The target is the DUF6876 domain-containing protein from Acaryochloris thomasi, and the binder is a nanobody. Both are numbered sequentially along the chains shown. The poses and binding effects described here, however plausible, are computed rather than measured.

Target sequence: MKPKELEQRLRQFQPSPTRHRHFTGLLYTDGILYIIEKLEIEWLVLAIATHQKGTSITASKELQQFQCWKFHNGSTPVLFCYRDRLNTSPEFGRQVRATAFPLPELELFVVEGCLMLPSEYEGS

Starting nanobody: QVQLVESGGGSVQAGGSLRLSCVASGDISSIDVMGWFRQAPGKEREGVAALIVEDGITYYADSVKGRFTVSLDNAKNTVYLQMNSLKPEDTALYYCAALTFYSTGNVGRGPWMYWGQGTQVTVSA

In silico complex, binder last:
Amino acid sequence: MKPKELEQRLRQFQPSPTRHRHFTGLLYTDGILYIIEKLEIEWLVLAIATHQKGTSITASKELQQFQCWKFHNGSTPVLFCYRDRLNTSPEFGRQVRATAFPLPELELFVVEGCLMLPSEYEGS
Amino acid sequence: QVQLVESGGGSVQAGGSLRLSCVASGDISSIDVMGWFRQAPGKEREGVAALIVEDGITYYADSVKGRFTVSLDNAKNTVYLQMNSLKPEDTALYYCAALTFYSTGNVGRGPWMYWGQGTQVTVSA
Repeated sequence: MKPKELEQRLRQFQPSPTRHRHFTGLLYTDGILYIIEKLEIEWLVLAIATHQKGTSITASKELQQFQCWKFHNGSTPVLFCYRDRLNTSPEFGRQVRATAFPLPELELFVVEGCLMLPSEYEGS
Repeated sequence: QVQLVESGGGSVQAGGSLRLSCVASGDISSIDVMGWFRQAPGKEREGVAALIVEDGITYYADSVKGRFTVSLDNAKNTVYLQMNSLKPEDTALYYCAALTFYSTGNVGRGPWMYWGQGTQVTVSA
């Protein structure tokens, strides 16, 4: 599947009450299940999941309600967490290394403990 | 690069115990999370346990909680999985995994997660 076709497919996912449970306890949507199966991104899900018990998140009601996670896959790949969709100042970030990720970037939300695609988020 | 080598697998009867070991070598300062995954024949690989290296926070799958314990020996760069009260459904190939983060741009290309070769655990009824 070409990158543009994948991006289009991801936009087709819609809000749904269905929740899957990661072994760490993080919930996730059908869209996330799809990209786990298609993109081999367990590392990204694990990274996001294991930060949920971190002090930056547990001390902030805003971050417990909404997080915007952005993975930028370029010459200096980075993973950022933002408190909102404006992406003005990351709450924290890590330089990462990705060898086989097919998209130039990926935006995901964690909403009240549930990891989802932007297309699955109802709070527009 | 990070290399992971598992050991400690074997056969036991239900109710028994095993301890798996995973020795990490190479660029171990980049490891942020150590984890154990398993894959039974005909099933997808699933997460079992994870440990955050910096602060020791641990995670366990519901199916193993209370029976398995993940721990780290920093002096030996070794993560352990103590498996107690083993059940036939715990039979699987167990993999050690390391999730790496880098705080600087001085590293070359490589995988985000590193995996060991796997060690077989077989639990008879």

The starting design sits on a target surface with two characters. One part is a helix offering nonpolar contacts through W43, L46 and A47. The other is a strand and loop rich in arginine, running from R94 through R97. The binder's third loop covers both: L99 and M113 rest against the helix, F101 reaches A47, R94 and V96, and W112 lies against W43, V96 and R97. Backbone hydrogen bonds from the same loop run to Q95 and R97. At the edges, the binder's D32 pairs with the target's R94 and its D62 with R21, both as salt bridges, while Y59 contacts T24, T50 and K53.

The first candidate makes one change, I to L at position 52. In the parent sequence, I52 sits in the second loop and lies against the target's T50. Computed binding stays level, so the parent sequence is kept. L52 meets T50 and H51 only lightly, while the binder's E54 gains a salt bridge with R94. That new charge pairing may offset the looser packing.

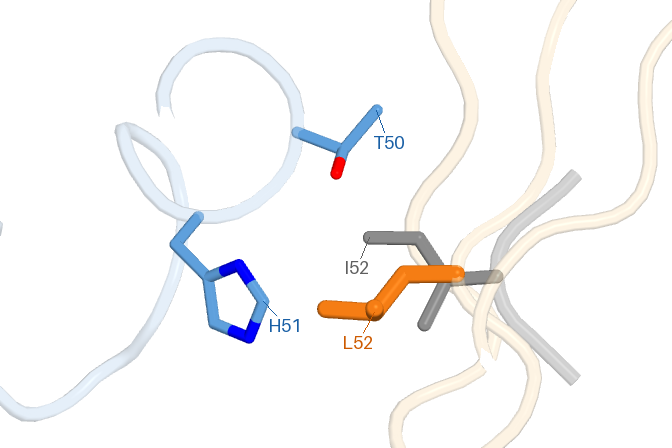
I to L at position 52, near the target's T50 and H51; the old side chain is gray, the new one orange and the target's residues blue. In every panel, a dashed line is a polar contact in that particular model; some don't hold up in repeat predictions, and the text doesn't count them.

The next candidate combines I to T at position 28, I to A at position 52 and S to N at position 103. Neither I28 nor S103 has a lasting contact with the target; I52 lies against T50. Computed binding goes up, and this candidate becomes the parent sequence. Yet T28 still makes no contact, A52 only brushes T50, and N103 lightly meets R94 and Q95. The contacts don't explain the gain, and the three changes can't be separated.

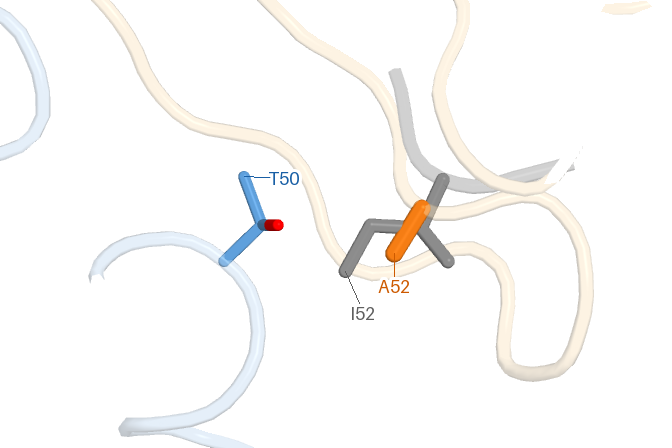
I to A at position 52, near the target's T50.

Now come Y to K at position 59, T to V at position 104 and G to N at position 108. Y59 contacts T24, T50 and K53, and its side chain hydrogen-bonds to the backbone of T50. T104 grazes Q95, and G108 gives a backbone hydrogen bond to R97. Computed binding goes down steeply, and the parent sequence stays. The model settles on no reliable placement, so the new contacts can't be read. Bringing a lysine near the target's K53 may contribute through like charge, but the trial doesn't isolate it.

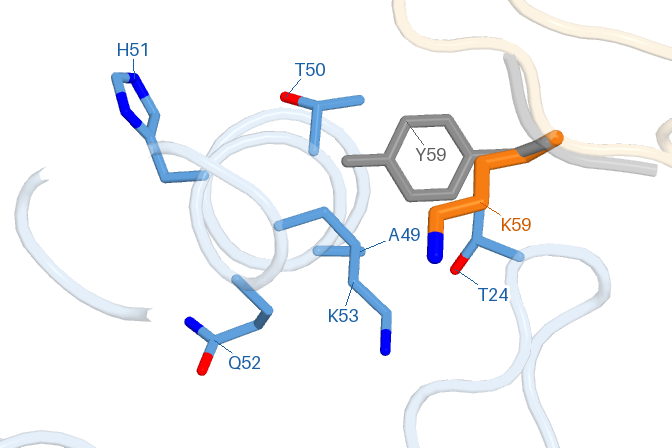
Y to K at position 59, with the target's T24, A49, T50, H51, Q52 and K53.

Another triple candidate has F to E at position 101, G to Y at position 105 and W to T at position 112. F101 contacts A47, H51, R94 and V96; G105 gives a backbone hydrogen bond to Q95; W112 lies against W43 and T99. Computed binding is essentially unchanged, and the parent sequence stays. E101 touches Q95 and R97 only lightly, Y105 has no lasting contact, and Y102 no longer packs against R97. In return, T112 keeps W43 and hydrogen-bonds to the backbone of R97, while M113 reaches E42. The polar gain may balance some of the lost nonpolar contact.

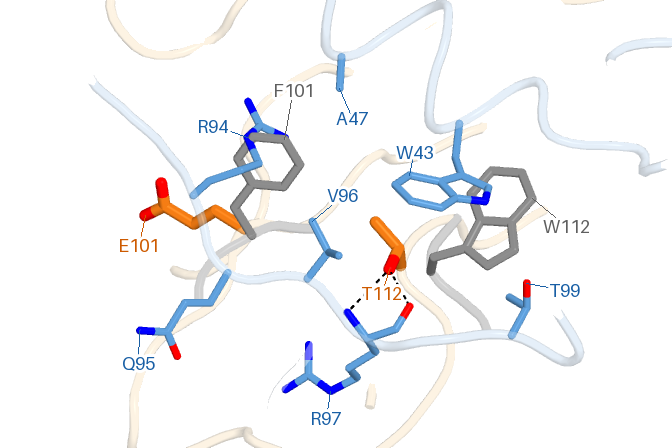
W to T at position 112 and F to E at position 101, with the target's W43, A47, R94, Q95, V96, R97 and T99.

Y to I at position 102 is tested alone. Y102 shares a backbone-to-backbone hydrogen bond with Q95, and also hydrogen-bonds to R97 and packs against it. Computed binding doesn't move, so the parent sequence remains. I102 merely grazes R97. The contacts alone would suggest a loss, and they don't explain why none appears.

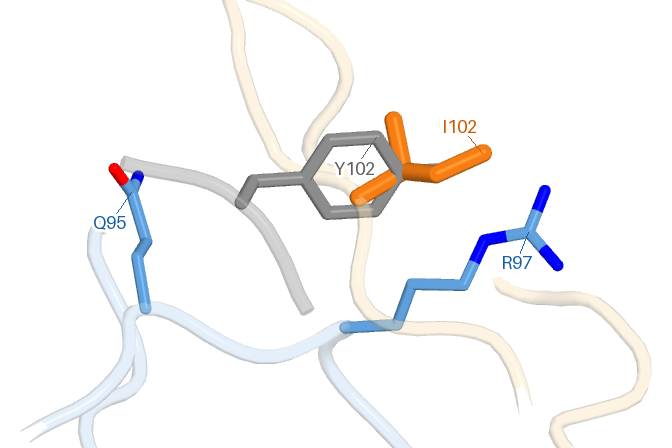
Y to I at position 102, beside the target's Q95 and R97.

The following candidate carries R to Q at position 109, where the arginine lightly touches the target's R97. Computed binding holds steady, and the parent sequence is retained. Q109 has no lasting contact. The original touch was probably too slight to matter much.

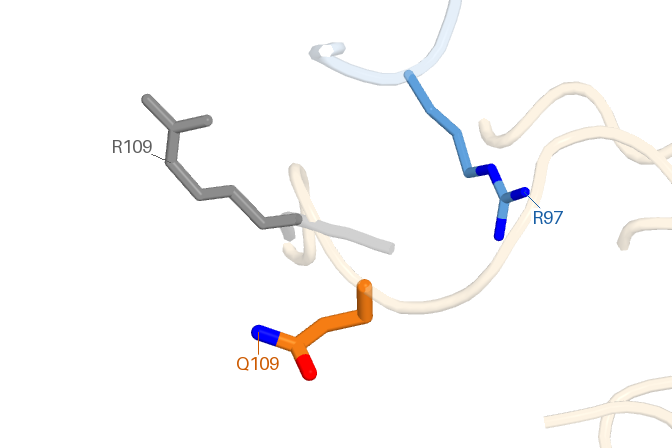
R to Q at position 109, beside the target's R97.

Position 102 returns with Y to F, joined by P to N at position 111. Y102 has the same hydrogen bonds to Q95 and R97 and the same packing as before; P111 brushes R97. Computed binding goes down, and the parent sequence stays. F102 still packs against R97 but loses both hydrogen bonds, N111 makes no lasting contact, and the binder's E44 comes near the target's E37, like charge to like. Y to I lost the same hydrogen bonds without a drop, so their loss alone is a poor explanation. The approach of two acids may contribute.

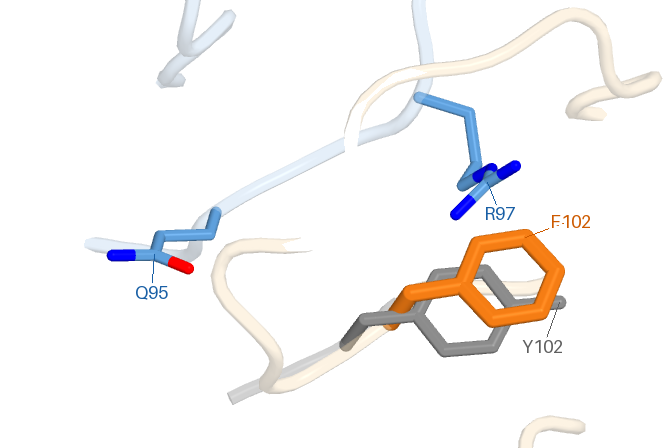
Y to F at position 102, beside the target's Q95 and R97.

Next is L to D at position 99, a single change in the third loop. L99 lies against W43, L46 and A47, the nonpolar face of the target's helix. Computed binding goes up, and this candidate becomes the parent sequence. D99 forms a salt bridge with R97, and the whole pose shifts. F101 moves onto W43 and L46, leaving R94 and V96; T58 gains a backbone hydrogen bond to K53, and V33 leaves T50. The opposite charges of D99 and R97 offer a likely reason, helped perhaps by F101 taking over part of the helix.

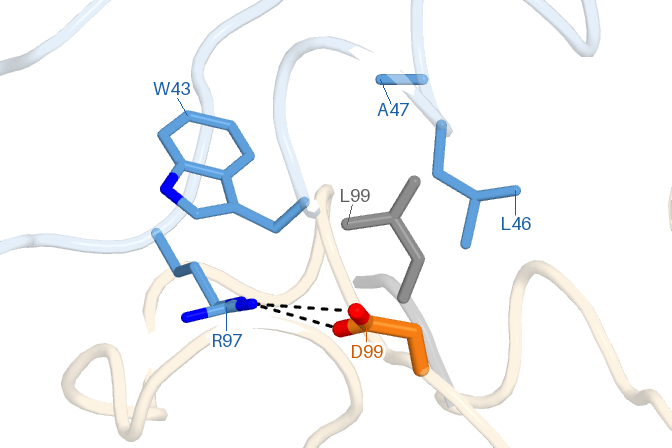
L to D at position 99, with the target's W43, L46, A47 and R97.

This candidate pairs D to L at position 99 with W to P at position 112. D99 holds its salt bridge with R97, and W112 lies against F23 and L46. Computed binding goes up again, and the candidate becomes the parent sequence. L99 is back against W43, L46 and A47, while P112 contacts W43, R97 and A98. The pose shifts: D32 regains its salt bridge with R94, V33 returns to T50 and F101 reaches F92, at the cost of E54's salt bridge with R94, T58's hydrogen bond and F101's contact with W43. With L99 restored, only P112 separates this sequence from the parent before the aspartate, so the compact proline probably suits this site better than tryptophan.

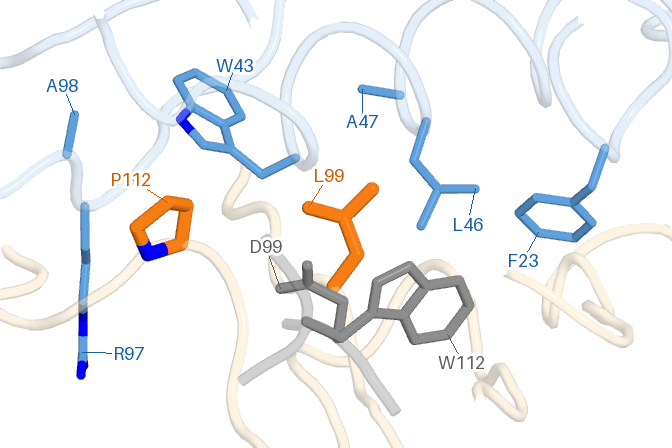
D to L at position 99 and W to P at position 112, with the target's F23, W43, L46, A47, R97 and A98.

G to L at position 105 comes alone. G105 lightly touches T76 and Q95. Computed binding is flat, and the parent sequence stays. L105 touches the same two residues just as lightly, so the added bulk seems to find nothing new to hold.

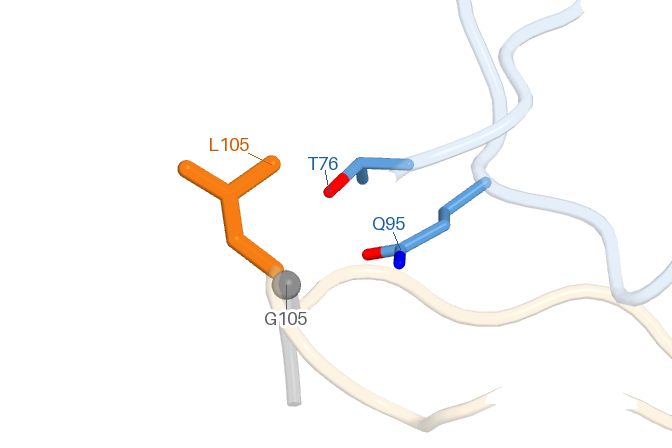
G to L at position 105, near the target's T76 and Q95.

Three changes follow: Y to A at position 59, V to W at position 107 and Y to A at position 114. Y59 contacts T24, T50 and K53 and hydrogen-bonds to the backbone of T50. V107 packs against Q95 and gives a backbone hydrogen bond to R97, and Y114 also hydrogen-bonds to R97. Computed binding drops sharply, and the parent sequence stays. A59 keeps only T24, and W107 and A114 have no lasting contact. N103 also loses its hydrogen bond to R94, though T100 gains one to R97. Losing several contacts together is a likely cause, with no way to assign shares.

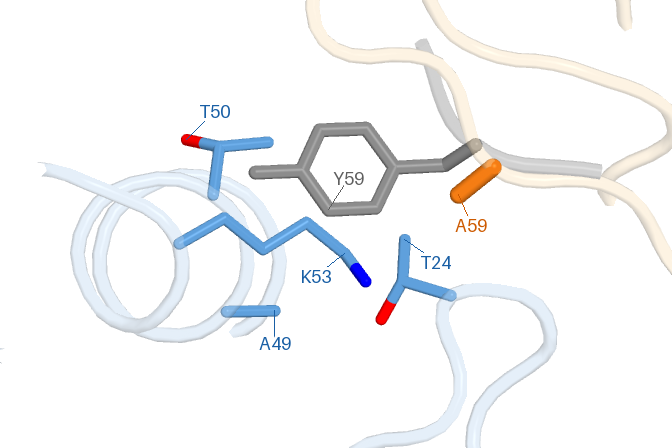
Y to A at position 59, with the target's T24, A49, T50 and K53.

The next candidate has N to S at position 103, T to S at position 104 and P to K at position 112. N103 hydrogen-bonds to R94, T104 grazes Q95, and P112 contacts W43, R97 and A98. Computed binding goes down, leaving the parent sequence in place. S103 finds Q95 and V96, including a backbone-to-backbone hydrogen bond with Q95, but S104 and K112 make no lasting contact. D32 loses its salt bridge with R94, L99 leaves A47 and F101 leaves F92. E54 pairs with R94 instead, and T58 and Y59 gain hydrogen bonds to K53. A lysine is a plausible misfit beside R97, since both are positive.

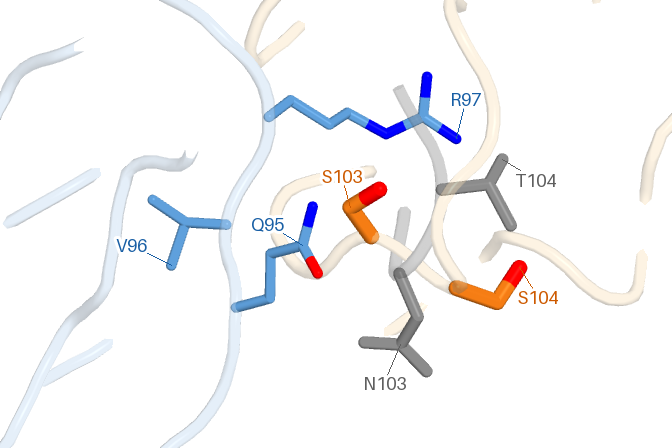
N to S at position 103 and T to S at position 104, with the target's Q95, V96 and R97; the old binder is laid onto the new pose.

Here the changes are D to Y at position 27, Y to S at position 59 and Y to W at position 114. D27 has no lasting contact, Y59 has its contacts with T24, T50 and K53 and its hydrogen bond to T50's backbone, and Y114 hydrogen-bonds to R97. Computed binding stays where it was, as does the parent sequence. Y27 remains without contact, S59 keeps T24 and hydrogen-bonds to K53, and W114 packs against R97. N103 loses R94, but R109 gains a backbone hydrogen bond to R97 and contact with A98, and Y102 reaches V96. The new contacts may compensate for those lost.

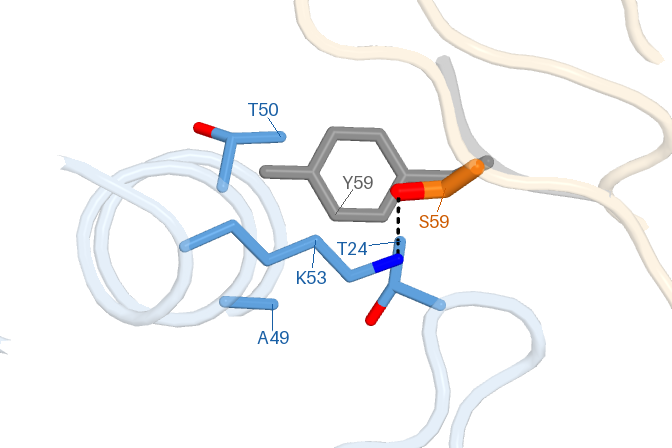
Y to S at position 59, with the target's T24, A49, T50 and K53.

Y to S at position 59 appears again, now with V to T at position 33 and G to W at position 110. V33 lies against L46 and T50, Y59 has the contacts just described, and G110 brushes R97, A98 and T99. Computed binding falls steeply, and the parent sequence stays. S59 again keeps T24 and hydrogen-bonds to K53, T33 touches L46 and T50 only lightly, and W110 packs against R97. F101 leaves F92, and Y114 loses its hydrogen bond to R97. Y to S was tolerated in the preceding combination, so it's unlikely to explain the fall alone; the bulk of W110 may disturb its neighbors.

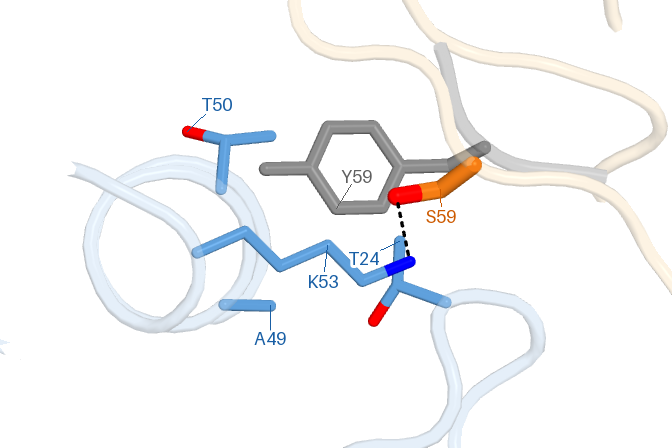
Y to S at position 59, in the candidate that also changes positions 33 and 110, with the target's T24, A49, T50 and K53.

This candidate has N to L at position 103, G to F at position 108 and R to K at position 109. N103 hydrogen-bonds to R94; G108 lightly touches R97, and R109 lightly touches R97, A98 and T99. Computed binding goes down, and the parent sequence stands. L103 only grazes Q95, F108 packs against R97, and K109 keeps a light touch on R97. E54 gains a salt bridge with R94, but V107 loses its backbone hydrogen bond to R97. Replacing glycine with bulky phenylalanine may disturb the loop there.

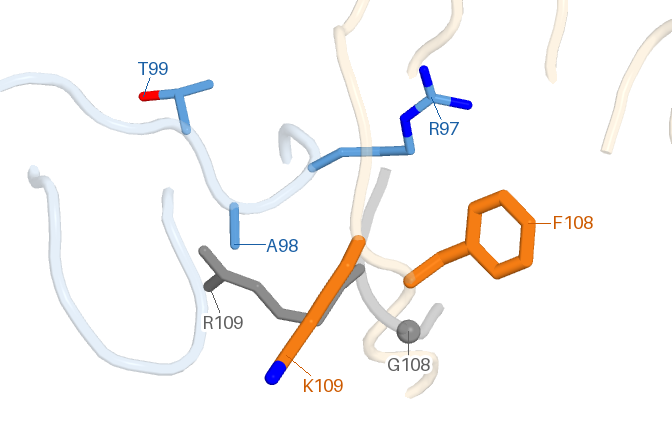
R to K at position 109 and G to F at position 108, with the target's R97, A98 and T99.

The best design overall is therefore the candidate that restored L99 and introduced P112. It differs from the start by T28, A52, N103 and P112, and its computed binding is far higher.

Best design: QVQLVESGGGSVQAGGSLRLSCVASGDTSSIDVMGWFRQAPGKEREGVAALAVEDGITYYADSVKGRFTVSLDNAKNTVYLQMNSLKPEDTALYYCAALTFYNTGNVGRGPPMYWGQGTQVTVSA

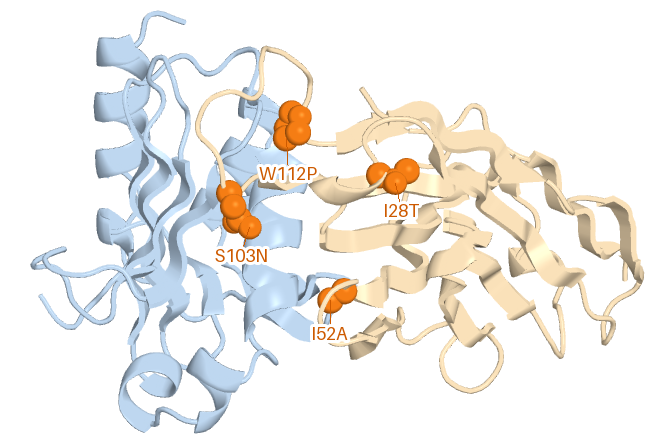
The whole final complex, with the target pale blue, the binder pale orange and the side chains that differ from the start shown as orange spheres.

What does this target want from a binder? The predictions favor nonpolar side chains over its helix: L99 and M113 against W43 and L46, V33 against L46 and T50, and F101 bridging the helix and the strand. This isn't absolute, since D99 also raised computed binding in one setting, and E101 was tolerated in one combination.

Near the arginines, they favor acidic or hydrogen-bonding partners: D32 for R94, D62 for R21, N103 for R94 and Y114 for R97. The two aspartates were never changed, so their value is inferred from contacts alone. At position 112 a compact proline is favored over tryptophan, and lysine looks like a poor choice beside R97, though it was tried only in company.

Y59 is a sound choice for T24, T50 and K53, but serine can serve in some settings. V107 is best left as it is, since its one replacement came in a steeply falling combination. Positions 52, 102, 105 and 109 accept at least some substitutions without loss. The main cautions are added positive charge near K53 or R97, and large side chains in place of G108 or G110, where every combination tried lowered computed binding.